The target is an N-acetyltransferase domain-containing protein from Bacillaceae, possibly a single domain of it. The site considered here is made of helices, a strand and neighbouring loops, and the binder is a nanobody.

Target sequence: MKTEVRLLTDEDLKEAAIIYTNVFSARPWNEPWSINTAYARLYDISKTPGYIGIGYFHSENNKLTGFIVGNEEQWANYKAFYVNEICVLSSTQQTGIGTSLLSFLKELLIQKEVKEVYVSTERGQGKPERFFEKNGFATDESRILMAVNVD

Starting nanobody: QVQLVETGGGLVQPGGSLRLSCTASGFSLFGGNVNWVRQAPGKGLEWLSGINSRRSHKSYADSVKGRFTISRDNAKNTLYLQMNSLQPDDTAVYFCAREGSYDLDGDDDDPDYWGQGTQVTVSS

A model of the two together, with the target as the first chain:
């Protein structure tokens, strides 16, 4: 019933990796994560300059149920924040976890005088896009993500 | 009304090509993985190819790798399967599917969607 949103510690990363693996290895994602590879990803993010990690916890047992991790980036005359990962356990008992994580992050970033938060998500008016829109994000139509296979 | 409709099946000779299309109406193909699956006569479902929604990575079963190409057109809400070098063993009903996704706030139900299938017959 009671919850707490707070900064992740290094000790929280193992539990975060378990959650990450459970979420993204399951439907609808079906990605081949192991706890070791999920931990490696979250560890690498945690060692990025400007890192901030925030967790959503049940206060009674200190169980992590969602998190957001990212890093500050210096631009010419302001700082931005890139959301690397946002991960929420699929659950029947709690709603609004993603919004709570973003709200805490925004309050912290205002205090740090960071002026912009951005994320990369799949285009096409799906559920991830609508989540960010309801939280104040807008699509930047002037930019695209480009990729090539290295074979 | 919500549906997922496959088209482009038919009869083709061995070595031939077909392009399957799968168009969603009433919902978005985005926010979940999309897949092509087939069922040959008297057999179970065989997964063929999919696009992972988070990283847009394409994957293929060994049985079709190099011959089949998955793609999608987000603007048309349509998934494609280009099938080349077709063989009699490719004869099956071909289905597209979009796996349900979960909202980061847990607000919405987003069920799996399946088409009714399109028949592909490879015969001389």
């Amino acid at each position: 019933m009671k919850t707490e949103v707070r900064l992740l510690t290094d000790e929280d990363l193992k539990e975060a990796a378990i959650i990450y693996t459970n979420v993204f290895s399951a439907r609808p994602w079906n990605e081949p994560w192991s706890i070791n590879t999920a931990y490696a990803r979250l560890y690498d993010i945690s060692k990025t300059p400007g890192y901030i990690g925030i967790g959503y916890f049940h206060s009674e047992n200190n169980k992590l149920t969602g998190f957001i991790v990212g890093n500050e980036e210096q631009w010419a005359n302001y700082k931005a924040f890139y959301v690397n990962e946002i991960c929420v356990l699929s659950s029947t008992q709690q709603t609004g976890i993603g919004t709570s994580l973003l709200s805490f992050l925004k309050e912290l970033l205002i205090q740090k005088e960071v002026k912009e938060v951005y994320v990369s998500t799949e285009r096409g008016q799906g559920k991830p896009e609508r989540f960010f829109e309801k939280n104040g994000f807008a699509t930047d139509e002037s930019r695209i993500l480009m990729a090539v296979n290295v074979d | 009304q919500v549906q997922l409709v496959e088209t482009g099946g038919g009869l083709v000779q061995p070595g031939g090509s077909l392009r399957l299309s799968c168009t969603a109406s009433g919902f978005s193909l985005f926010g979940g993985n999309v897949n092509w699956v087939r069922q040959a006569p008297g057999k179970g479902l065989e997964w063929l190819s999919g696009i992972n929604s988070r990283r847009s990575h394409k994957s293929y079963a060994d049985s079709v790798k190099g011959r089949f190409t998955i793609s999608r057109d987000n603007a048309k809400n349509t998934l494609y399967l280009q099938m080349n070098s077709l063989q009699p063993d490719d004869t099956a009903v071909y289905f597209c599917a979009r796996e349900g996704s979960y909202d980061l706030d847990g607000d919405d139900d987003d069920p799996d969607y399946w088409g009714q299938g399109t028949q592909v017959t490879v015969s001389s």

All structures and outcomes here are computed predictions, untested by experiment. Numbering is sequential along each chain, with no antibody scheme. Each round makes replacements in the binding loops (CDR1, CDR2 and CDR3) of the running best, initially the starting nanobody.

## Round 1

Does changing Glu99 to Ile and Asp103 to Leu improve binding?

Result: No, predicted binding is worse. Both CDR3 acids become hydrophobic, but neither design can be placed reliably on the target, so contacts offer no explanation.

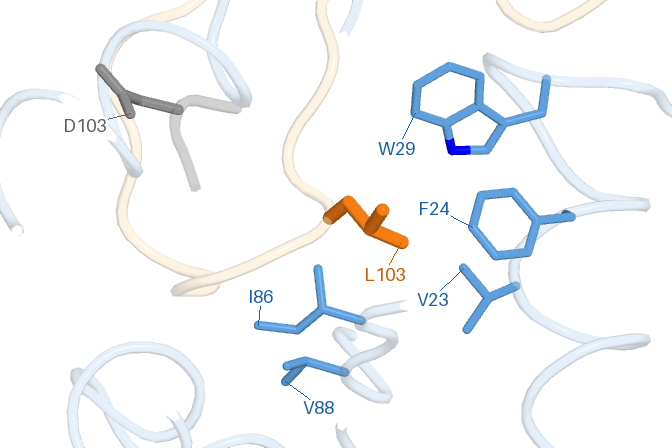
Asp103 to Leu near target Phe24, Trp29 and Ile86, with the old binder overlaid on the new pose, the old side chain gray, the new orange and target residues blue. The close-ups each come from a single predicted structure, whose polar contacts are dashed; the text counts only contacts that most of the models share.

## Round 2

Does changing Ser28 to Ile and Ser101 to Asn make the association less stable?

Result: No, modelled stability is about the same. The binding position remains uncertain with these larger CDR1 and CDR3 side chains, and neither is kept.

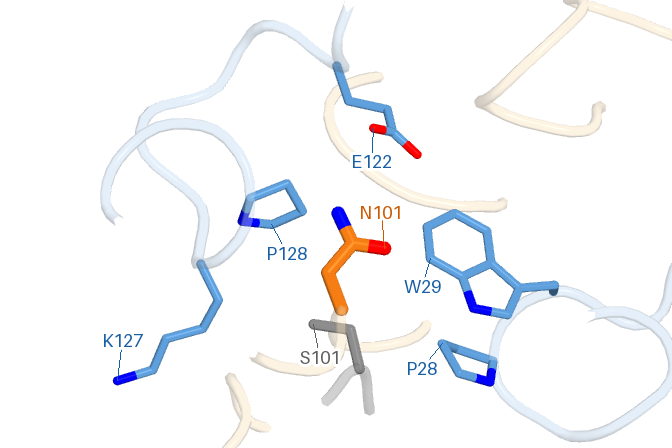
Ser101 to Asn near target Trp29, Glu122 and Lys127.

## Round 3

Is changing Ser56 to Tyr and Asp105 to Ser neutral for binding?

Result: No, it is predicted to be detrimental. CDR2 gains a ring and CDR3 loses a charge, with no dependable structure to show which matters.

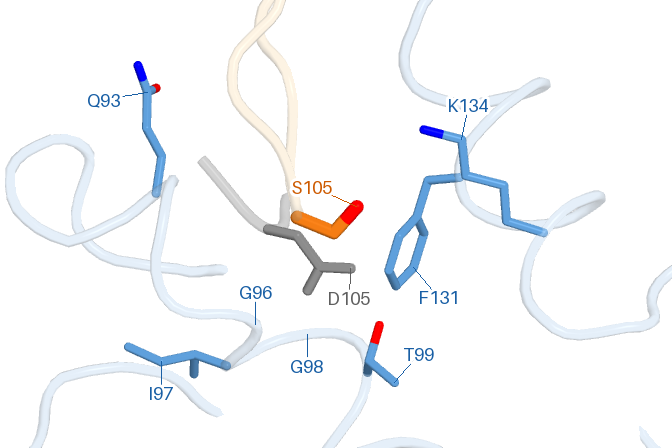
Asp105 to Ser near target Gly96, Thr99 and Lys134.

## Round 4

Does the nanobody bind better after changing Arg54 to Phe and Leu104 to Met?

Result: No, computed binding is worse. The contacts of these CDR2 and CDR3 positions are unresolved, and the start remains the running best.

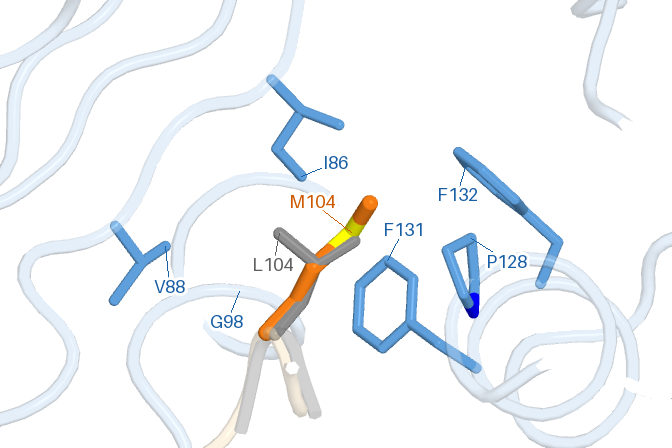
Leu104 to Met near target Ile86, Val88 and Phe131.

## Round 5

Does changing His57 to Tyr and Ser101 to Gly destabilize the complex?

Result: No, the predicted association becomes far more stable, and both replacements carry forward. The nanobody now has a credible pose. In CDR2, Tyr57 lies against target loop residues Asn30, Glu31 and Pro32, while Gly101 in CDR3 only grazes target Trp29, Lys127 and Pro128. The larger ring may supply packing and glycine may give CDR3 room, but their effects cannot be separated.

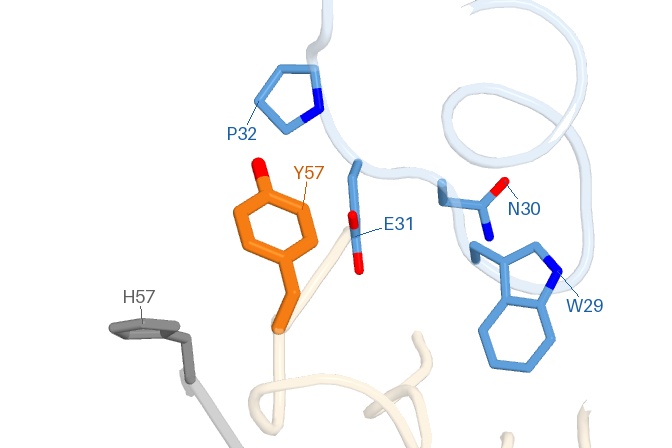
His57 to Tyr near target Asn30, Glu31 and Pro32.

## Round 6

Is binding unaffected by changing Asp103 to Asn and Asp110 to Phe?

Result: No, predicted binding suffers. In CDR3, both positions lose contact with target Lys127. Phe110 still touches target Arg130 but cannot keep aspartate's salt bridge, suggesting that this basic patch prefers acidic partners.

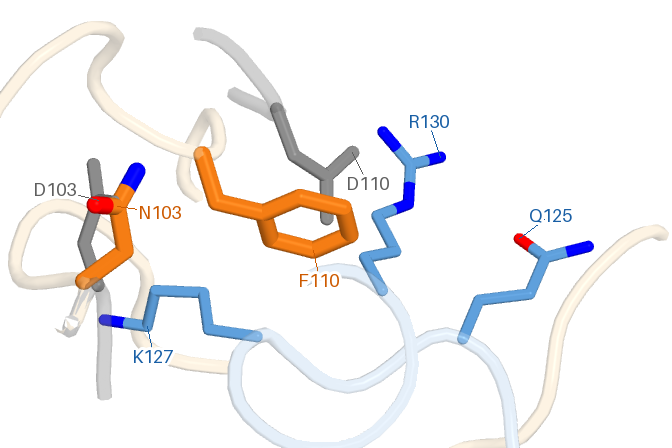
Asp110 to Phe and Asp103 to Asn near target Lys127 and Arg130.

## Round 7

Does changing Arg54 to Ile and Asp105 to Met strengthen binding?

Result: No, modelled binding is far worse, and the pose becomes unreliable. In the running best, Arg54 forms salt bridges with target Glu31 and Glu85 and hydrogen-bonds to Tyr20. Binder Asp105 pairs with target Lys134 and hydrogen-bonds to the backbone of Ile97, Gly98 and Thr99. These begin a helix, where exposed NH groups suit a negative charge. Hydrophobic side chains can fill neither role, which probably explains the loss.

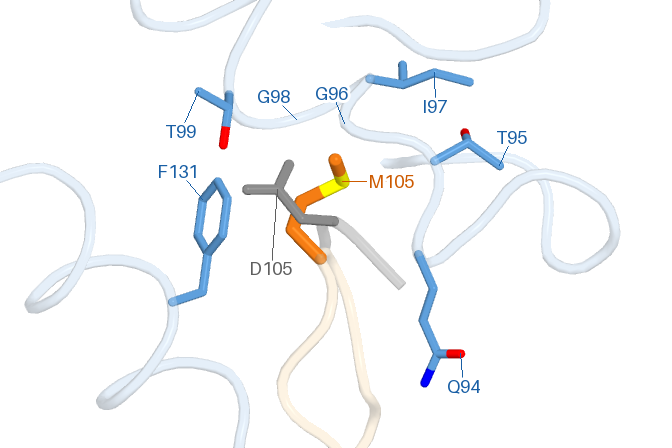
Asp105 to Met near target Gly96, Ile97, Gly98 and Thr99.

## Round 8

Is the association less stable after changing Gly31 to Gln and Ser56 to Thr?

Result: Yes, it is predicted to be far less stable. Gln31 in CDR1 presses on target Arg123 and Gly124, which glycine only brushes, and Thr56 loses serine's light contact with target Glu122. Binder Tyr102 also leaves target Phe24 and Cys87, so the added bulk may shift the nanobody.

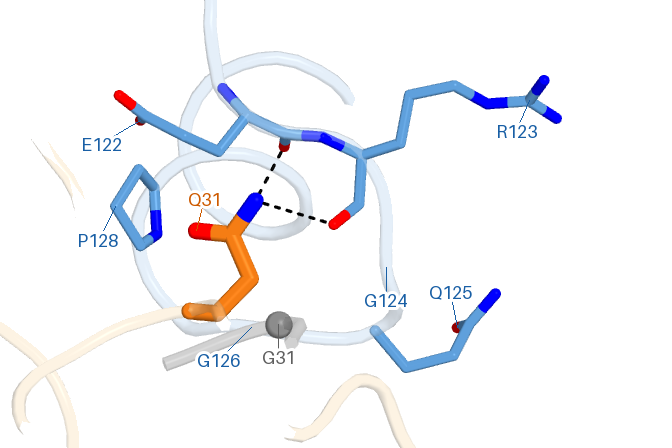
Gly31 to Gln near target Arg123 and Gly124.

## Round 9

Are Tyr102 to Val and Asp105 to Leu a neutral pair?

Result: No, they are highly detrimental in the prediction, leaving no trustworthy pose. In the running best, Tyr102 rests on target Val23, Phe24, Trp29 and Cys87 and hydrogen-bonds to the Val88 backbone. Valine has less reach, and leucine cannot make Asp105's side-chain bonds; either could contribute.

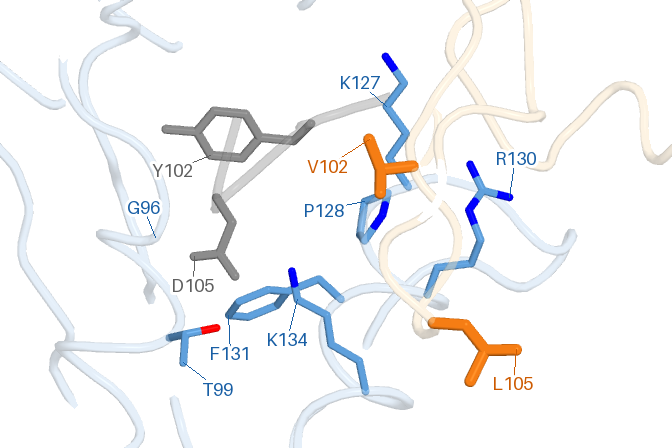
Asp105 to Leu and Tyr102 to Val, overlaid on the earlier pose, with target Thr99, Phe131 and Lys134.

## Round 10

Does binding improve on changing Asp103 to Ser and Asp108 to Lys?

Result: No, computed binding is far worse, and the placement becomes uncertain. Both CDR3 aspartates touch target Lys127 in the running best, and Asp108 forms a salt bridge with target Arg130. That patch would plausibly repel a lysine.

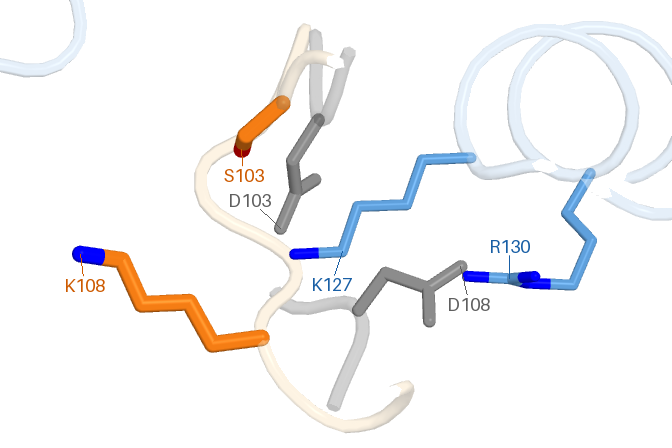
Asp108 to Lys and Asp103 to Ser near target Lys127 and Arg130.

## Round 11

Does changing Gly100 to Ser and Tyr102 to Leu weaken the association?

Result: No, the modelled association becomes more stable, and both replacements join the running best. Ser100 turns a faint contact with target Lys127 into packing. Leu102 keeps target Val23, Phe24 and Trp29 while giving up Cys87 and the Val88 hydrogen bond, and binder Glu99 gains contact with target Pro28. Hydrophobic fit at position 102 may matter more than that bond, though neither replacement is tested alone.

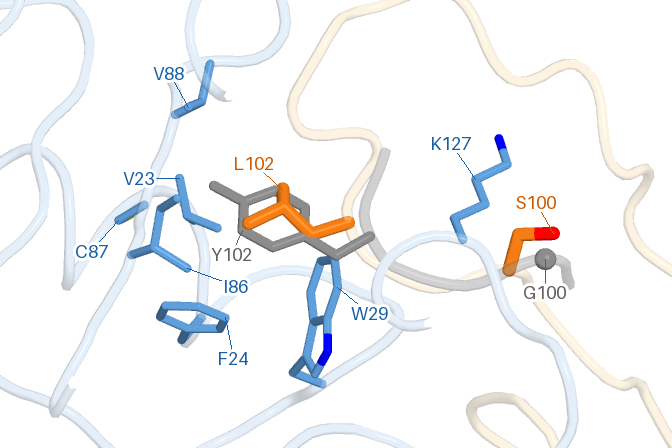
Tyr102 to Leu and Gly100 to Ser near target Val23, Phe24, Trp29 and Lys127.

## Round 12

Is changing Gly31 to Leu and Asp105 to Ser neutral?

Result: No, it is predicted to be very harmful. Ser105 keeps the backbone bond to target Gly96 but loses the bonds to Gly98 and Thr99 and the Lys134 salt bridge. Leu31, like glutamine earlier, presses on target Arg123 and Gly124, so crowding may add to the loss.

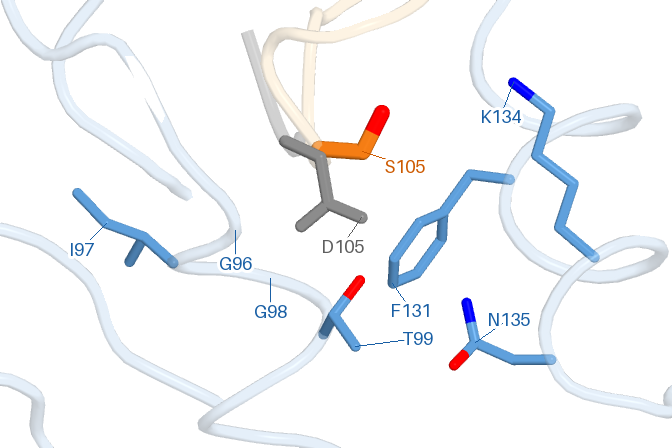
Asp105 to Ser near target Gly96, Gly98, Thr99 and Lys134.

## Round 13

Does changing Asn33 to Ser and Asp103 to Tyr help binding?

Result: No, predicted binding falls sharply. Ser33 in CDR1 adds a hydrogen bond to the target's Pro28 backbone, and Tyr103 reaches beyond target Lys127 to Trp29, Pro128 and Gln93. However, binder Leu104 and Asp105 lose their backbone-to-backbone bonds with target Gly98 and Gly96. Although Asp105 finds other bonds, the rearrangement or the lost charge may outweigh the gains.

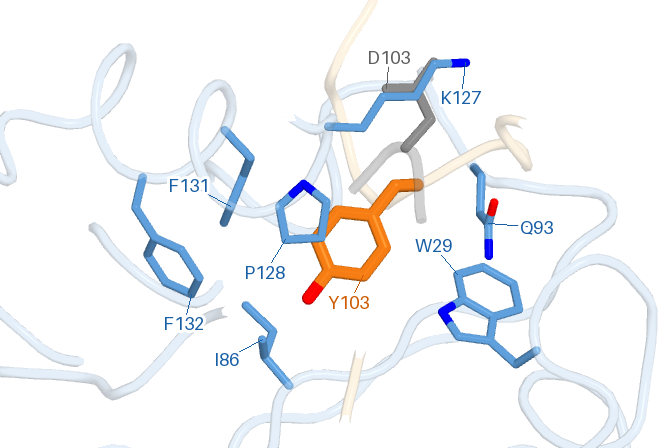
Asp103 to Tyr near target Trp29, Gln93, Lys127 and Pro128.

## Round 14

Does changing Asn33 to Phe and Leu102 to Tyr make the complex less stable?

Result: Yes, computed stability drops. Phe33 keeps target Pro28 and adds Trp29 and Glu122. Tyr102 regains its bond to target Val88 but leaves Val23 and Phe24. Since tyrosine reaches both in an earlier design, Phe33 may share responsibility for that loss.

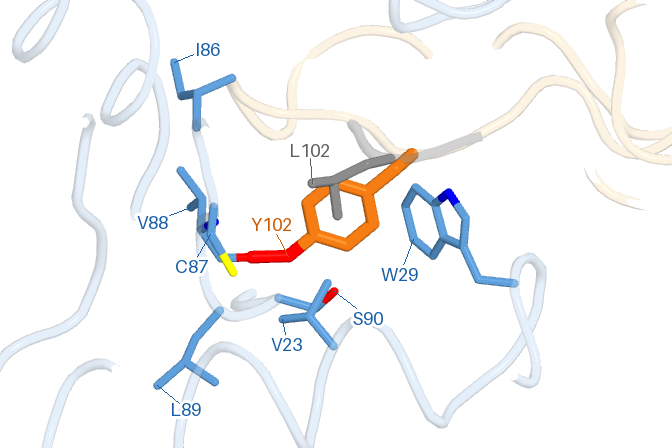
Leu102 to Tyr near target Val23, Trp29 and Val88.

## Round 15

Does changing Ser53 to Arg and Leu104 to Ile leave binding unchanged?

Result: No, modelled binding worsens. Arg53 in CDR2 gives up serine's bond to target Glu122 and engages Tyr20, Phe24, Glu31 and Glu85. Binder Arg54 loses Tyr20 and Phe24, suggesting that the arginines compete for these target residues. Ile104 meanwhile trades target Val88 for Pro128.

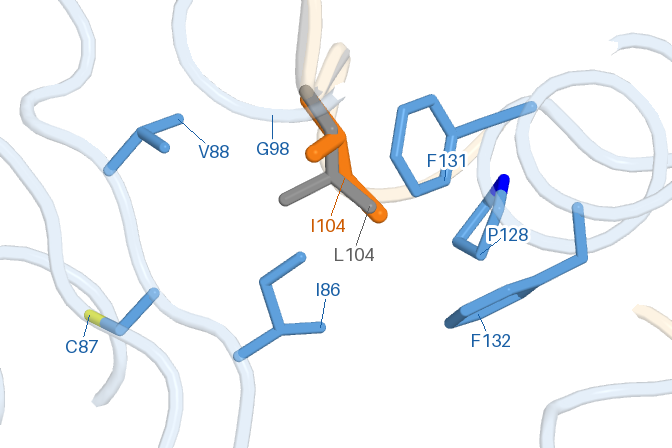
Leu104 to Ile near target Ile86, Val88, Pro128 and Phe131.

## Round 16

Is binding better after changing Asn52 to Ile and Gly101 to Arg?

Result: No, it is predicted to be far worse. Ile52 in CDR2 loses asparagine's hydrogen bonds to target Glu31 and the Trp29 backbone. Arg101 gains a salt bridge with target Glu122 and packs against Trp29 and Pro128, but binder Asn33 and Tyr57 lose contacts. The missing bonds or the extra bulk could be responsible.

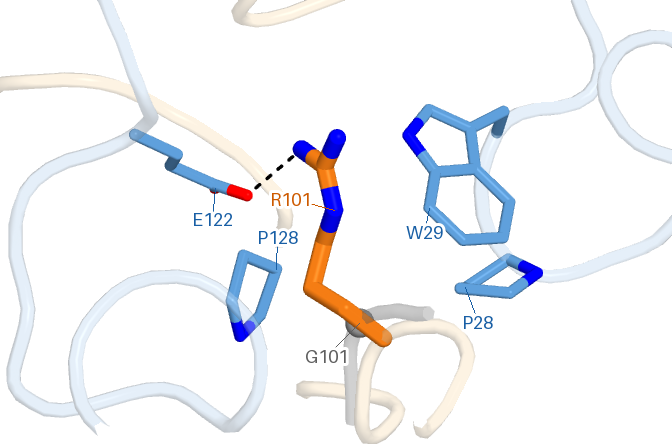
Gly101 to Arg near target Trp29, Glu122 and Pro128.

## Round 17

Does changing Asn33 to Ala and Gly101 to Ala loosen the association?

Result: Yes, the predicted association is less stable. Ala33 still touches target Pro28, as does Ala101, whose backbone bonds to target Lys127. Despite new polar contacts elsewhere, binder Leu102 loses packing with target Trp29, and binder Asp105 with target Lys134. Even a methyl group at position 101 may disturb CDR3, though its effect is not isolated.

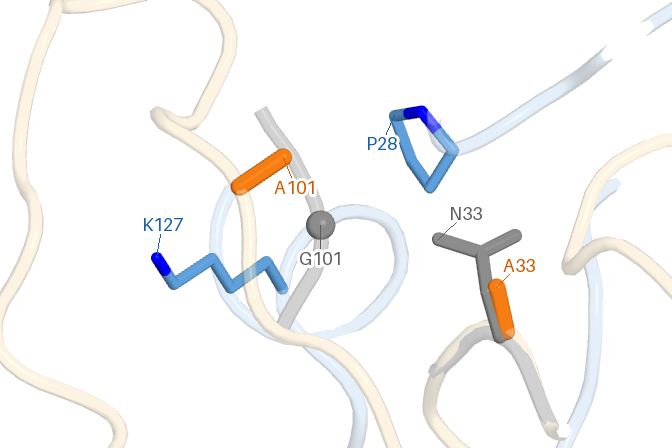
Gly101 to Ala and Asn33 to Ala near target Pro28 and Lys127, with the old binder overlaid on the new pose.

## Round 18

Are Arg54 to Tyr and Asp110 to Tyr neutral for binding?

Result: No, together they greatly reduce computed binding. Tyr54 moves to target Ser120, Thr121 and Glu122, abandoning arginine's salt bridges with Glu31 and Glu85. Tyr110 still touches target Lys127 and Arg130 but makes no salt bridge. Ring packing appears a poor substitute for these charge pairs.

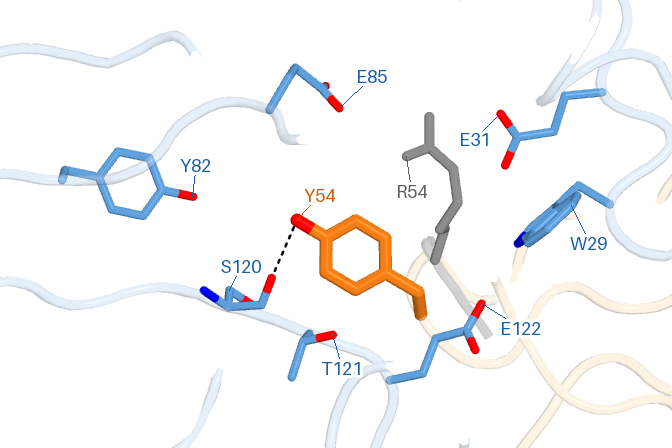
Arg54 to Tyr near target Glu31, Glu85, Ser120 and Glu122.

## The overall best

The round 11 design ranks best, far above the start, with moderate confidence in its predicted interface. It carries His57 to Tyr, Gly100 to Ser, Ser101 to Gly and Tyr102 to Leu.

Final nanobody: QVQLVETGGGLVQPGGSLRLSCTASGFSLFGGNVNWVRQAPGKGLEWLSGINSRRSYKSYADSVKGRFTISRDNAKNTLYLQMNSLQPDDTAVYFCARESGLDLDGDDDDPDYWGQGTQVTVSS

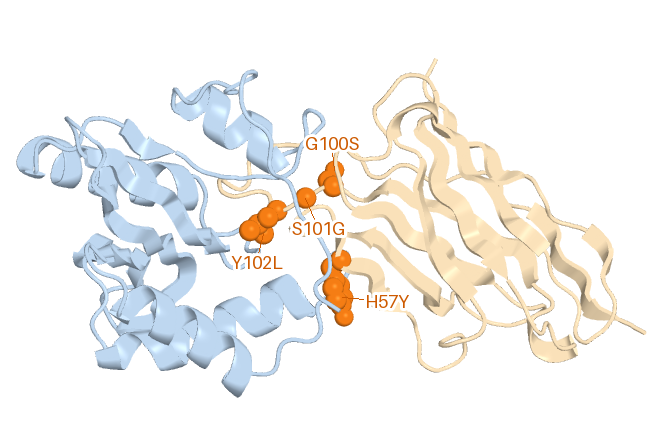
The final complex, with the target pale blue, the binder pale orange and side chains that differ from the start as orange spheres.

## What does this target want?

Because replacements come in pairs, preferences at single positions are inferences. In CDR3, the predictions favor hydrophobic side chains among acids. Leu102 covers target Val23, Phe24 and Trp29, and Leu104 meets target Ile86, Val88 and Phe131. Asp105 caps the start of a target helix and, with Asp107, pairs with target Lys134. Binder Asp103, Asp108 and Asp110 face the target's Lys127 and Arg130 patch, and binder Glu99 pairs with target Arg27.

In CDR2, they favor hydrogen bonding from Asn52 and Ser53, a positive Arg54 for target Glu31 and Glu85, and an aromatic Tyr57 against target Glu31 and Pro32.

The predictions disfavor removing those charges, adding a competing arginine at binder position 53, or enlarging binder Gly31 and Gly101, even when the replacement makes new contacts.